A tyrosine on one of the target's helices is the landmark of this site, with side chains from two binder helices gathered around its ring. The target is an RNA polymerase sigma-70 region 2 domain-containing protein from Planococcaceae, possibly just one domain of it, and its partner is a 70-residue minibinder with three helices.

Target sequence: MTTDERLIIRLSNQEQQSLVDLYDRYSQLLWKISYRAVADDAICEQILRQVFQDVWARPHDFNIGKKLSILLVECCQSKIRLLTMQKSS

Starting binder: MSDEELKAEERRILGPDADETPAQRYRPAKSLLRILVDLITTLFGANGATPEEVAYEKAQAEAKFRRFAA

The two are predicted to dock like this:
Amino acid sequence: MTTDERLIIRLSNQEQQSLVDLYDRYSQLLWKISYRAVADDAICEQILRQVFQDVWARPHDFNIGKKLSILLVECCQSKIRLLTMQKSS
Amino acid sequence: MSDEELKAEERRILGPDADETPAQRYRPAKSLLRILVDLITTLFGANGATPEEVAYEKAQAEAKFRRFAA
């Protein structure tokens, strides 16, 4: 069983350390993706907050037969679109 | 998974231009710590963690990310 498969199981059981472990594992990747799209620290912080809030609230959305890394990137890109649409108005 | 394996995954996801911009060399340790502290405070507190448990997780996060502030 991979580390990511274990993380998803732990998140589904609402183990608090699993969110911290997931954050440690993926926060730098997601920051780089966000910052490349939006070079604004405050917006990037909000993007990351929303991604990890979604994982905590709905871990089953991240256990759907794709790699966890890809699902996190897709979630991040969705948040980028949402938050930059609001800011571009 | 080791730090090196995770970096290999980053290159697969980000592609060959992952380190091309000056922004990619920026180490946002303060921002990353702020986000994690906010998540611990809001999500764990709402999920019934005691103030002592929240303080412990914050201290662990601060220790882990302190090396990025140097």

Every structure and binding effect here is computed, not measured. Each variant adds binder mutations to the best design so far, the incumbent, and is compared with it.

Q: How does the binder fare with Pro28Met and Ile35Val?

A: It is predicted to outperform the start, and both mutations carry forward. Pro28 touches target Trp31, while the longer methionine also reaches Gln28 and Lys32. Valine gives up target Trp31 but keeps Tyr23, Glu45, Leu48 and Arg49. The pair may share this surface more comfortably, though neither earns the credit alone.

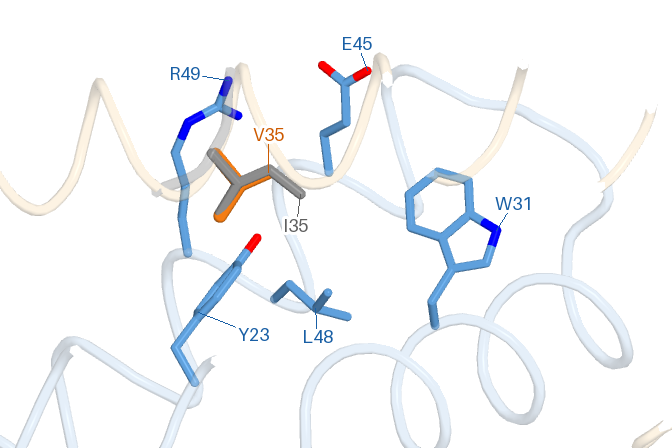
Ile35Val, with the old side chain gray, the new one orange, and target Tyr23, Trp31, Glu45, Leu48 and Arg49 blue. In every panel, a dashed line is a polar contact in that particular model; only those that persist from model to model count as bonds in the text.

Q: Do Ser2Glu and Asp3Glu weaken or strengthen the association?

A: Neither, by prediction, so the incumbent stays. Binder Glu2 hydrogen bonds to target Thr3, but position 3 loses its salt bridge to target Arg25. The gain and loss may cancel.

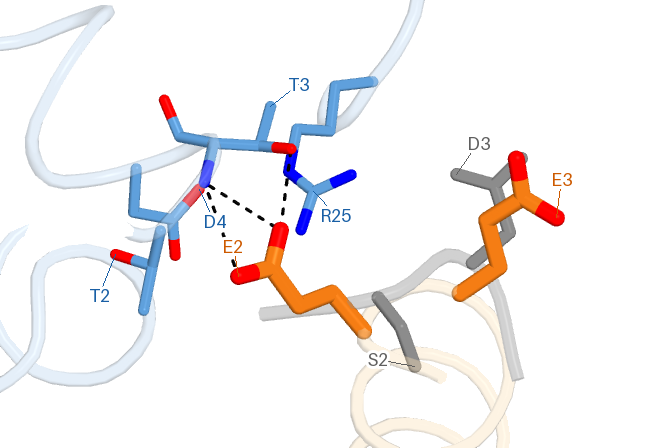
Ser2Glu and Asp3Glu beside target Thr2, Thr3, Asp4 and Arg25.

Q: Is binding worse or better with Ser2Pro and Leu36Tyr?

A: Predicted binding is about the same, and neither is kept. Proline drops a faint contact with target Arg25. Tyrosine retains leucine's packing against target Tyr23 and adds Val20, with no evident net benefit.

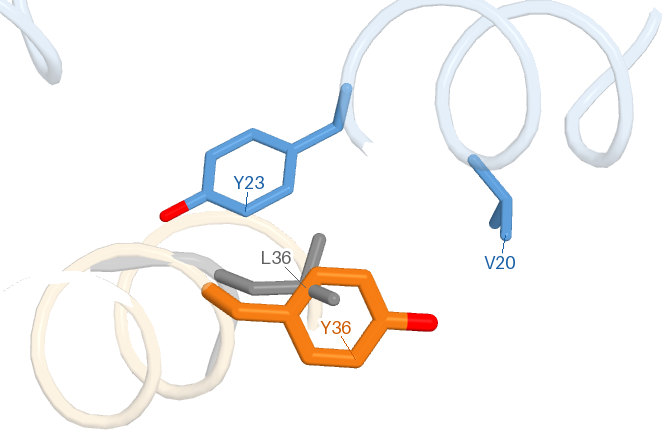
Leu36Tyr with target Val20 and Tyr23.

Q: Does the Glu20Met variant hold the target more tightly?

A: Seemingly not; its modelled grip stays similar, and the incumbent stands. A salt bridge to target Lys32 becomes packing against the same residue. Lysine offers both a charged tip and a hydrocarbon stem, which may make the two contacts interchangeable.

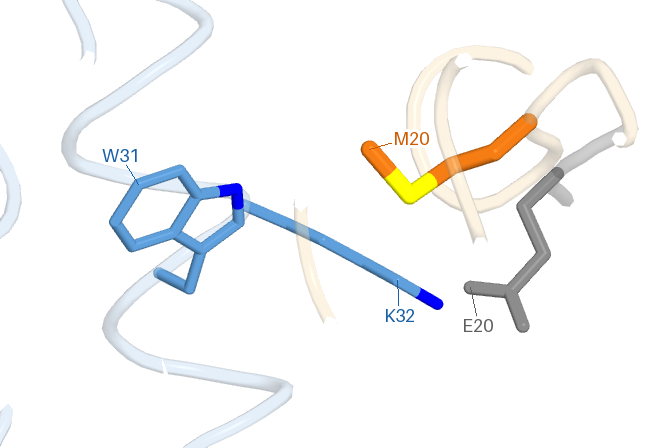
Glu20Met next to target Trp31 and Lys32.

Q: How do Glu10Gln and Leu36Gly affect the binder?

A: The variant is expected to match the incumbent, which stays. Glutamine keeps target Leu29 but loses the salt bridge to Lys32. Glycine gives up packing on target Tyr23, leaving a backbone hydrogen bond. Neither original side chain appears essential.

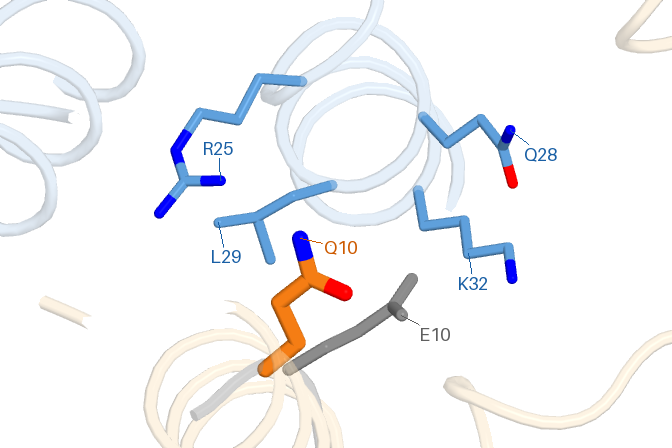
Glu10Gln among target Arg25, Gln28, Leu29 and Lys32.

Q: Does Lys64Met weaken or strengthen the association?

A: It strengthens the predicted association and joins the incumbent. Lysine forms a salt bridge with target Asp24, whereas methionine lies against both Tyr23 and Asp24. Binder Arg67 takes over the bridge, and binder Phe68 also meets that aspartate. The likely advantage is added nonpolar cover for the tyrosine while the neighboring charge still has a partner.

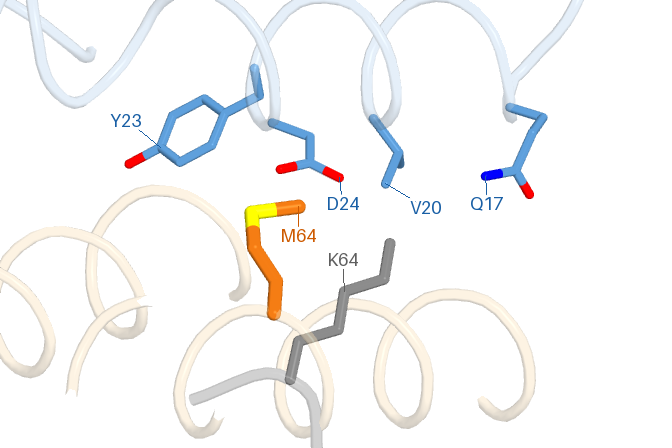
Lys64Met with target Gln17, Val20, Tyr23 and Asp24.

Q: Is binding worse or better with Phe44His and Gln60Leu?

A: Far worse, in the prediction, and both are dropped. Binder Phe44 nestles among target Gln16, Leu19, Val20 and Trp56, but histidine finds no lasting contact. Position 60 only grazes the target before and after. A smaller, more polar ring plausibly suits this largely hydrophobic patch poorly, although the mutations are not tested separately.

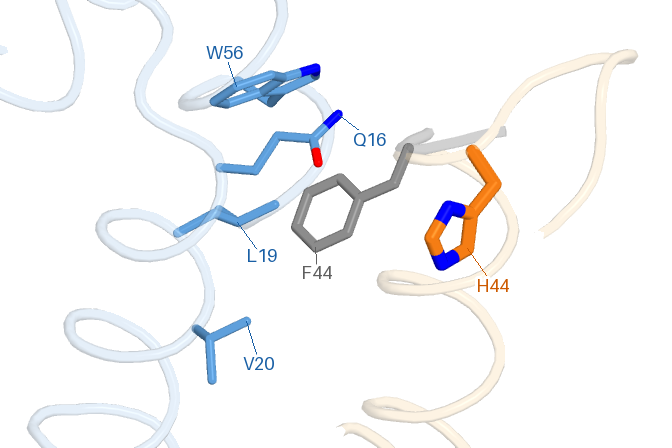
Phe44His with target Gln16, Leu19, Val20 and Trp56.

Q: Does the binder hold on more tightly with Glu9Phe and Glu20Phe?

A: Seemingly yes; the computed grip tightens, and this becomes the incumbent. Where Glu9 only brushes target Ser69, phenylalanine rests against Leu29, Ser69 and Val73. Binder Phe20 trades the salt bridge with target Lys32 for packing on Trp31 and Lys32. Burying more nonpolar surface probably explains the joint gain.

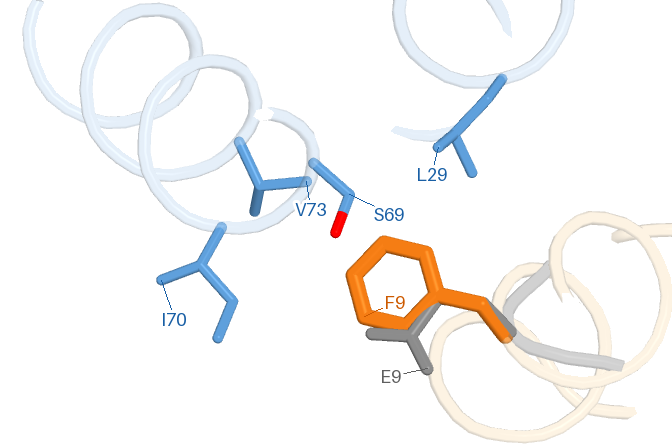
Glu9Phe beside target Leu29, Ser69, Ile70 and Val73.

Q: How does a variant with Phe20Met and Val54Leu compare?

A: It is predicted to match the incumbent and is set aside. Methionine keeps target Lys32 but lets go of Trp31, while position 54 makes no sustained contact either way. The ring at binder position 20 therefore looks dispensable.

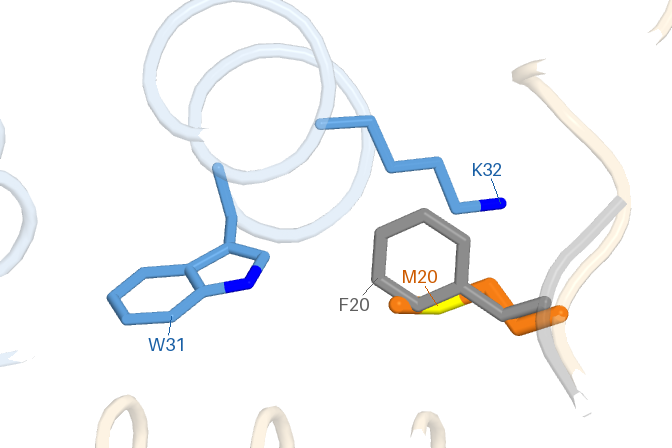
Phe20Met with target Trp31 and Lys32.

Q: Do Met28Leu and Val35Leu weaken or strengthen the association?

A: They weaken it in the model, so neither is kept. Binder Leu28 touches the same target residues as methionine, and Leu35 retains target Tyr23, Leu48 and Arg49 but loses Glu45. All these binder side chains are hydrophobic, so shape may be the issue, but the contacts explain little.

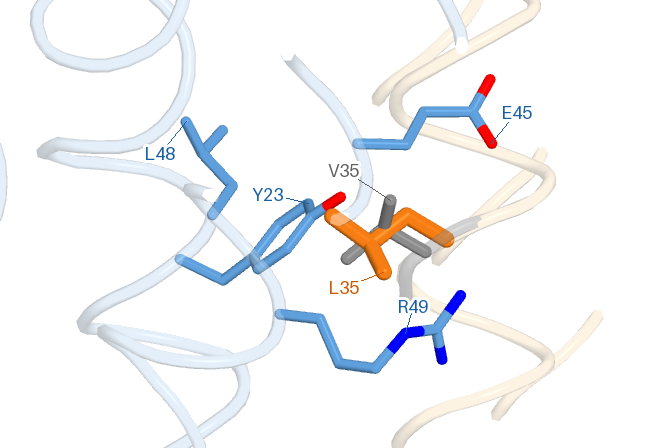
Val35Leu among target Tyr23, Glu45, Leu48 and Arg49.

Q: Is binding worse or better with Leu32Lys and Phe44Asp?

A: Predicted binding is far worse, and the incumbent stays. Lysine keeps target Tyr23, Ser27 and Gln28 but loses Trp31. Aspartate abandons target Leu19, Val20 and Trp56 and scarcely reaches Gln16. Both put a charge where a hydrophobic side chain was packed, and charges are costly to take out of water, so either could contribute.

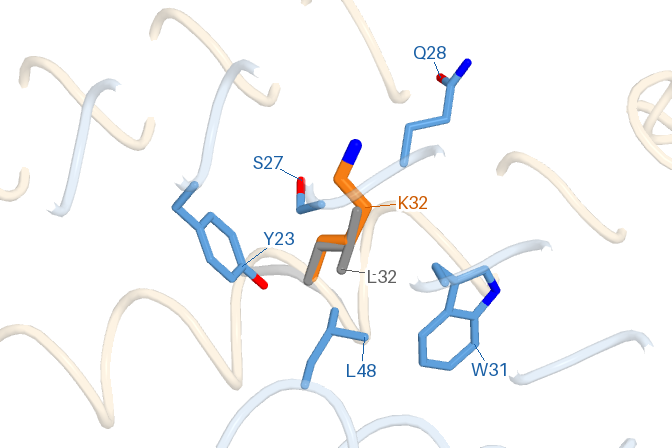
Leu32Lys with target Tyr23, Ser27, Gln28, Trp31 and Leu48.

Q: Does the Leu39Tyr variant hold the target more tightly?

A: Seemingly not; its predicted grip loosens sharply, and leucine stays. Binder Leu39 sits against target Tyr23 and Phe52. With tyrosine, the whole binder shifts and this position meets target Gln16 and Trp56 instead, while binder Glu10 loses its salt bridge to target Lys32. The larger, hydroxyl-bearing ring probably cannot fit the space that leucine fills.

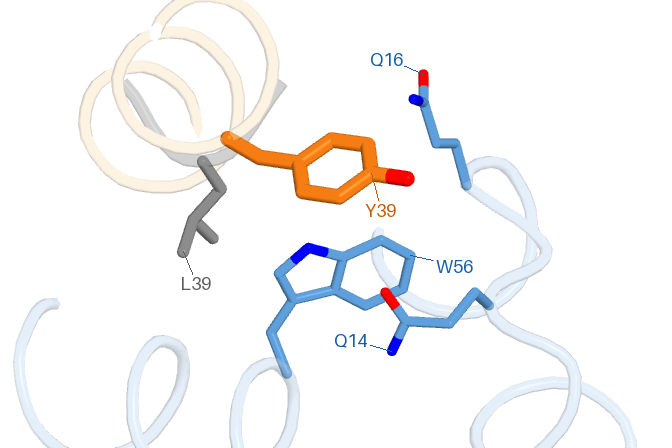
Leu39Tyr, with the old binder laid onto the new pose, near target Gln14, Gln16 and Trp56.

Q: How does the binder fare with Ala18Tyr and Leu32Phe?

A: It is expected to fall far below the incumbent, and both are discarded. Tyrosine replaces alanine's backbone hydrogen bond to target Lys32 with packing on Lys32 and Arg36, and binder Asp17 loses its salt bridge to that arginine. Phenylalanine keeps leucine's contacts and adds target Leu48. Either bulky ring could be crowding its neighbors.

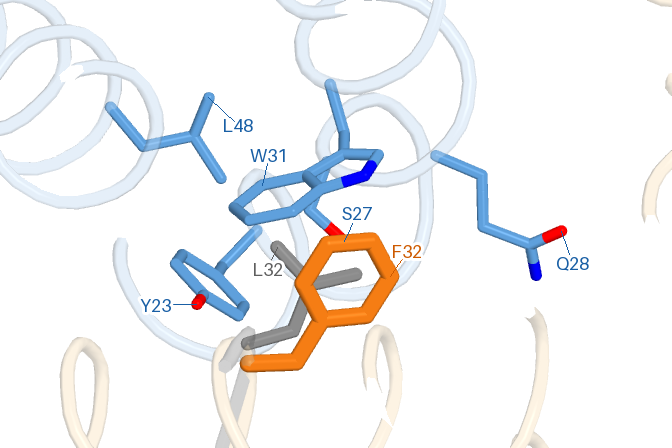
Leu32Phe among target Tyr23, Ser27, Gln28, Trp31 and Leu48.

Q: Do Asp3Glu and Ala18Asp weaken or strengthen the association?

A: They weaken the computed association and are dropped. Binder Glu3 preserves the salt bridge to target Arg25. Position 18 loses its backbone hydrogen bond to target Lys32, and binder Asp17 again parts from target Arg36. That recurrence suggests a sensitive loop, although position 18 is not changed alone.

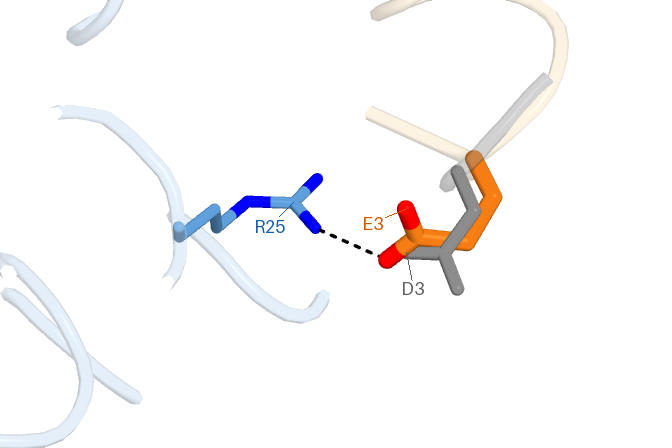
Asp3Glu beside target Arg25.

Q: Is binding worse or better with Glu57Val and Phe68Asn?

A: Worse, by prediction, so the incumbent stands. Valine settles against target Val20, which glutamate only skims, while binder Phe44 loses its contact there. Asparagine hydrogen bonds to target Gln28 but gives up phenylalanine's packing on Asp24. Either loss might matter, and the pair cannot tell us which.

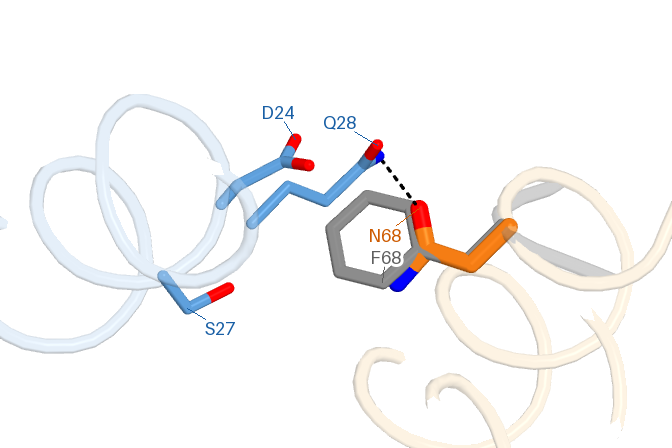
Phe68Asn with target Asp24, Ser27 and Gln28.

Q: Does the Ser31Tyr variant hold on more tightly?

A: Seemingly not; the modelled grip is similar, and serine stays. Both side chains touch target Trp31 and Glu45, but tyrosine moves the hydrogen bond from Glu45 to Asp41. Exchanging one acidic partner for another appears to be an even trade.

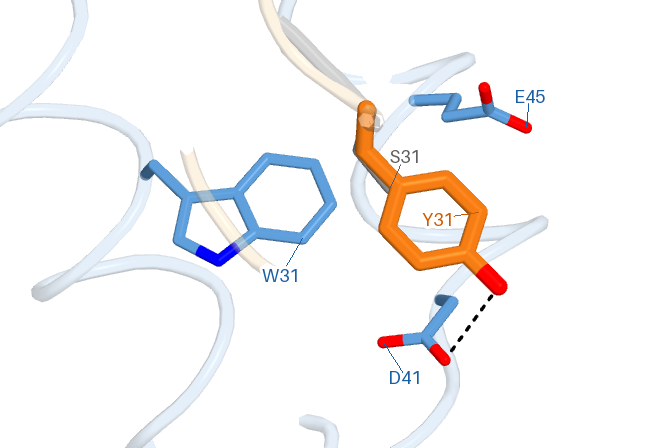
Ser31Tyr near target Trp31, Asp41 and Glu45.

Q: How do Asn47Gln and Glu57Tyr affect the binder?

A: The variant is predicted to outperform the incumbent and replaces it. Glutamine, one carbon longer than asparagine, keeps target Trp56 and gains a hydrogen bond to Gln16. Tyrosine spreads over target Gln16, Gln17 and Val20, a surface glutamate hardly reaches, and binder Gln60 now packs against that valine too. Together they seem to cover this edge of the site more fully.

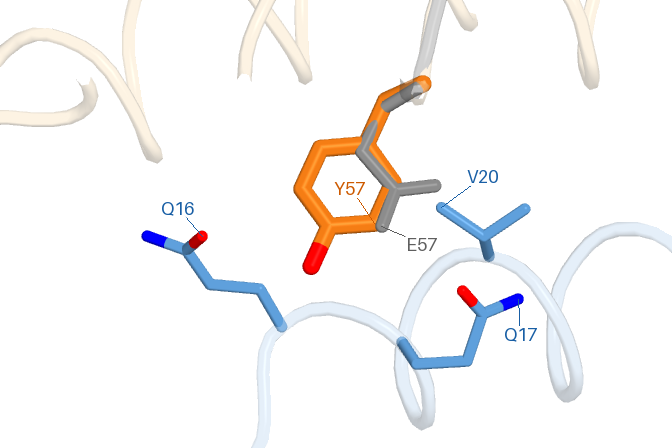
Glu57Tyr with target Gln16, Gln17 and Val20.

Q: Do Ile13Leu and Phe68Thr weaken or strengthen the association?

A: Neither, in the model, and the incumbent remains. Leucine keeps the backbone hydrogen bond to target Arg36 but loses Ile33. Threonine, like asparagine before it, leaves target Asp24 and hydrogen bonds to Gln28, which suggests that binder position 68 can do without its ring.

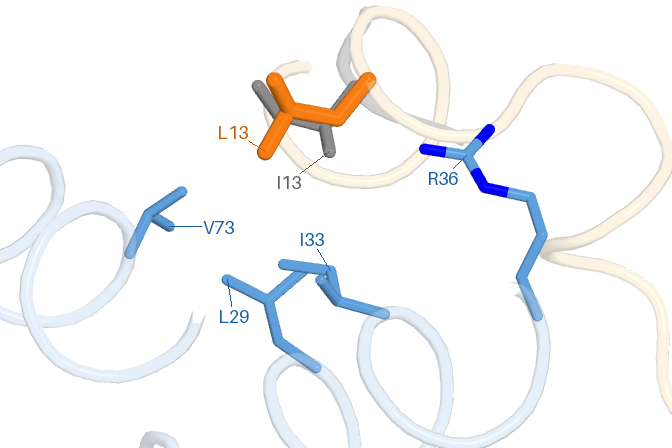
Ile13Leu with target Leu29, Ile33, Arg36 and Val73.

The best design overall carries Glu9Phe, Glu20Phe, Pro28Met, Ile35Val, Asn47Gln, Glu57Tyr and Lys64Met. It is predicted to bind far better than the start, with a confidently modelled interface.

Final binder: MSDEELKAFERRILGPDADFTPAQRYRMAKSLLRVLVDLITTLFGAQGATPEEVAYYKAQAEAMFRRFAA

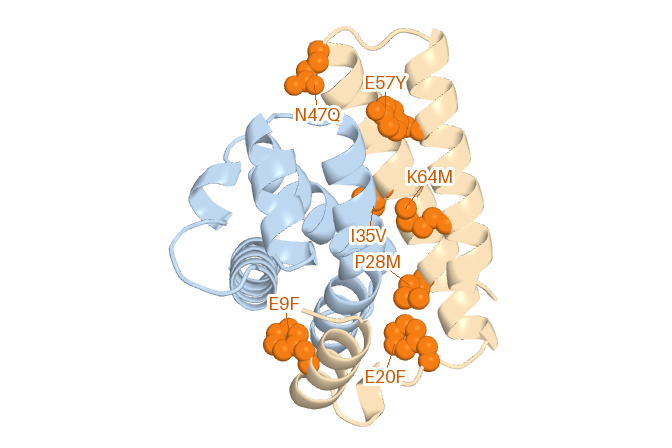
The final complex, with the target pale blue, the binder pale orange, and side chains that differ from the start as orange spheres.

What the predictions favor against this target is a closely fitted hydrophobic face on the binder's second helix. Binder Leu32, Val35 and Leu39 surround target Tyr23, and binder Phe44 covers target Leu19, Val20 and Trp56. Alongside them, binder Arg27, Arg34 and Asp38 pair with target Asp41, Glu45 and Arg49, although no variant tests those bridges.

The predictions also favor extending the packing outward. The clearest case is methionine at binder position 64, against target Tyr23. The other gains come as binder pairs: flexible Met28 with compact Val35, aromatic Phe9 with Phe20 (where methionine also serves), and hydrogen-bonding Gln47 with aromatic Tyr57. Binder positions 2, 20, 31 and 36 appear tolerant of quite different side chains.

The clearest thing to avoid is tyrosine at binder position 39. Paired mutations also argue against polar or charged replacements for Phe44, a charge or a larger ring at 32, leucines at 28 and 35 together, and bulky or acidic replacements for Ala18. The favored binder keeps moderate-sized aliphatic side chains at the center of the site, and places its rings farther out, where they appear to have room.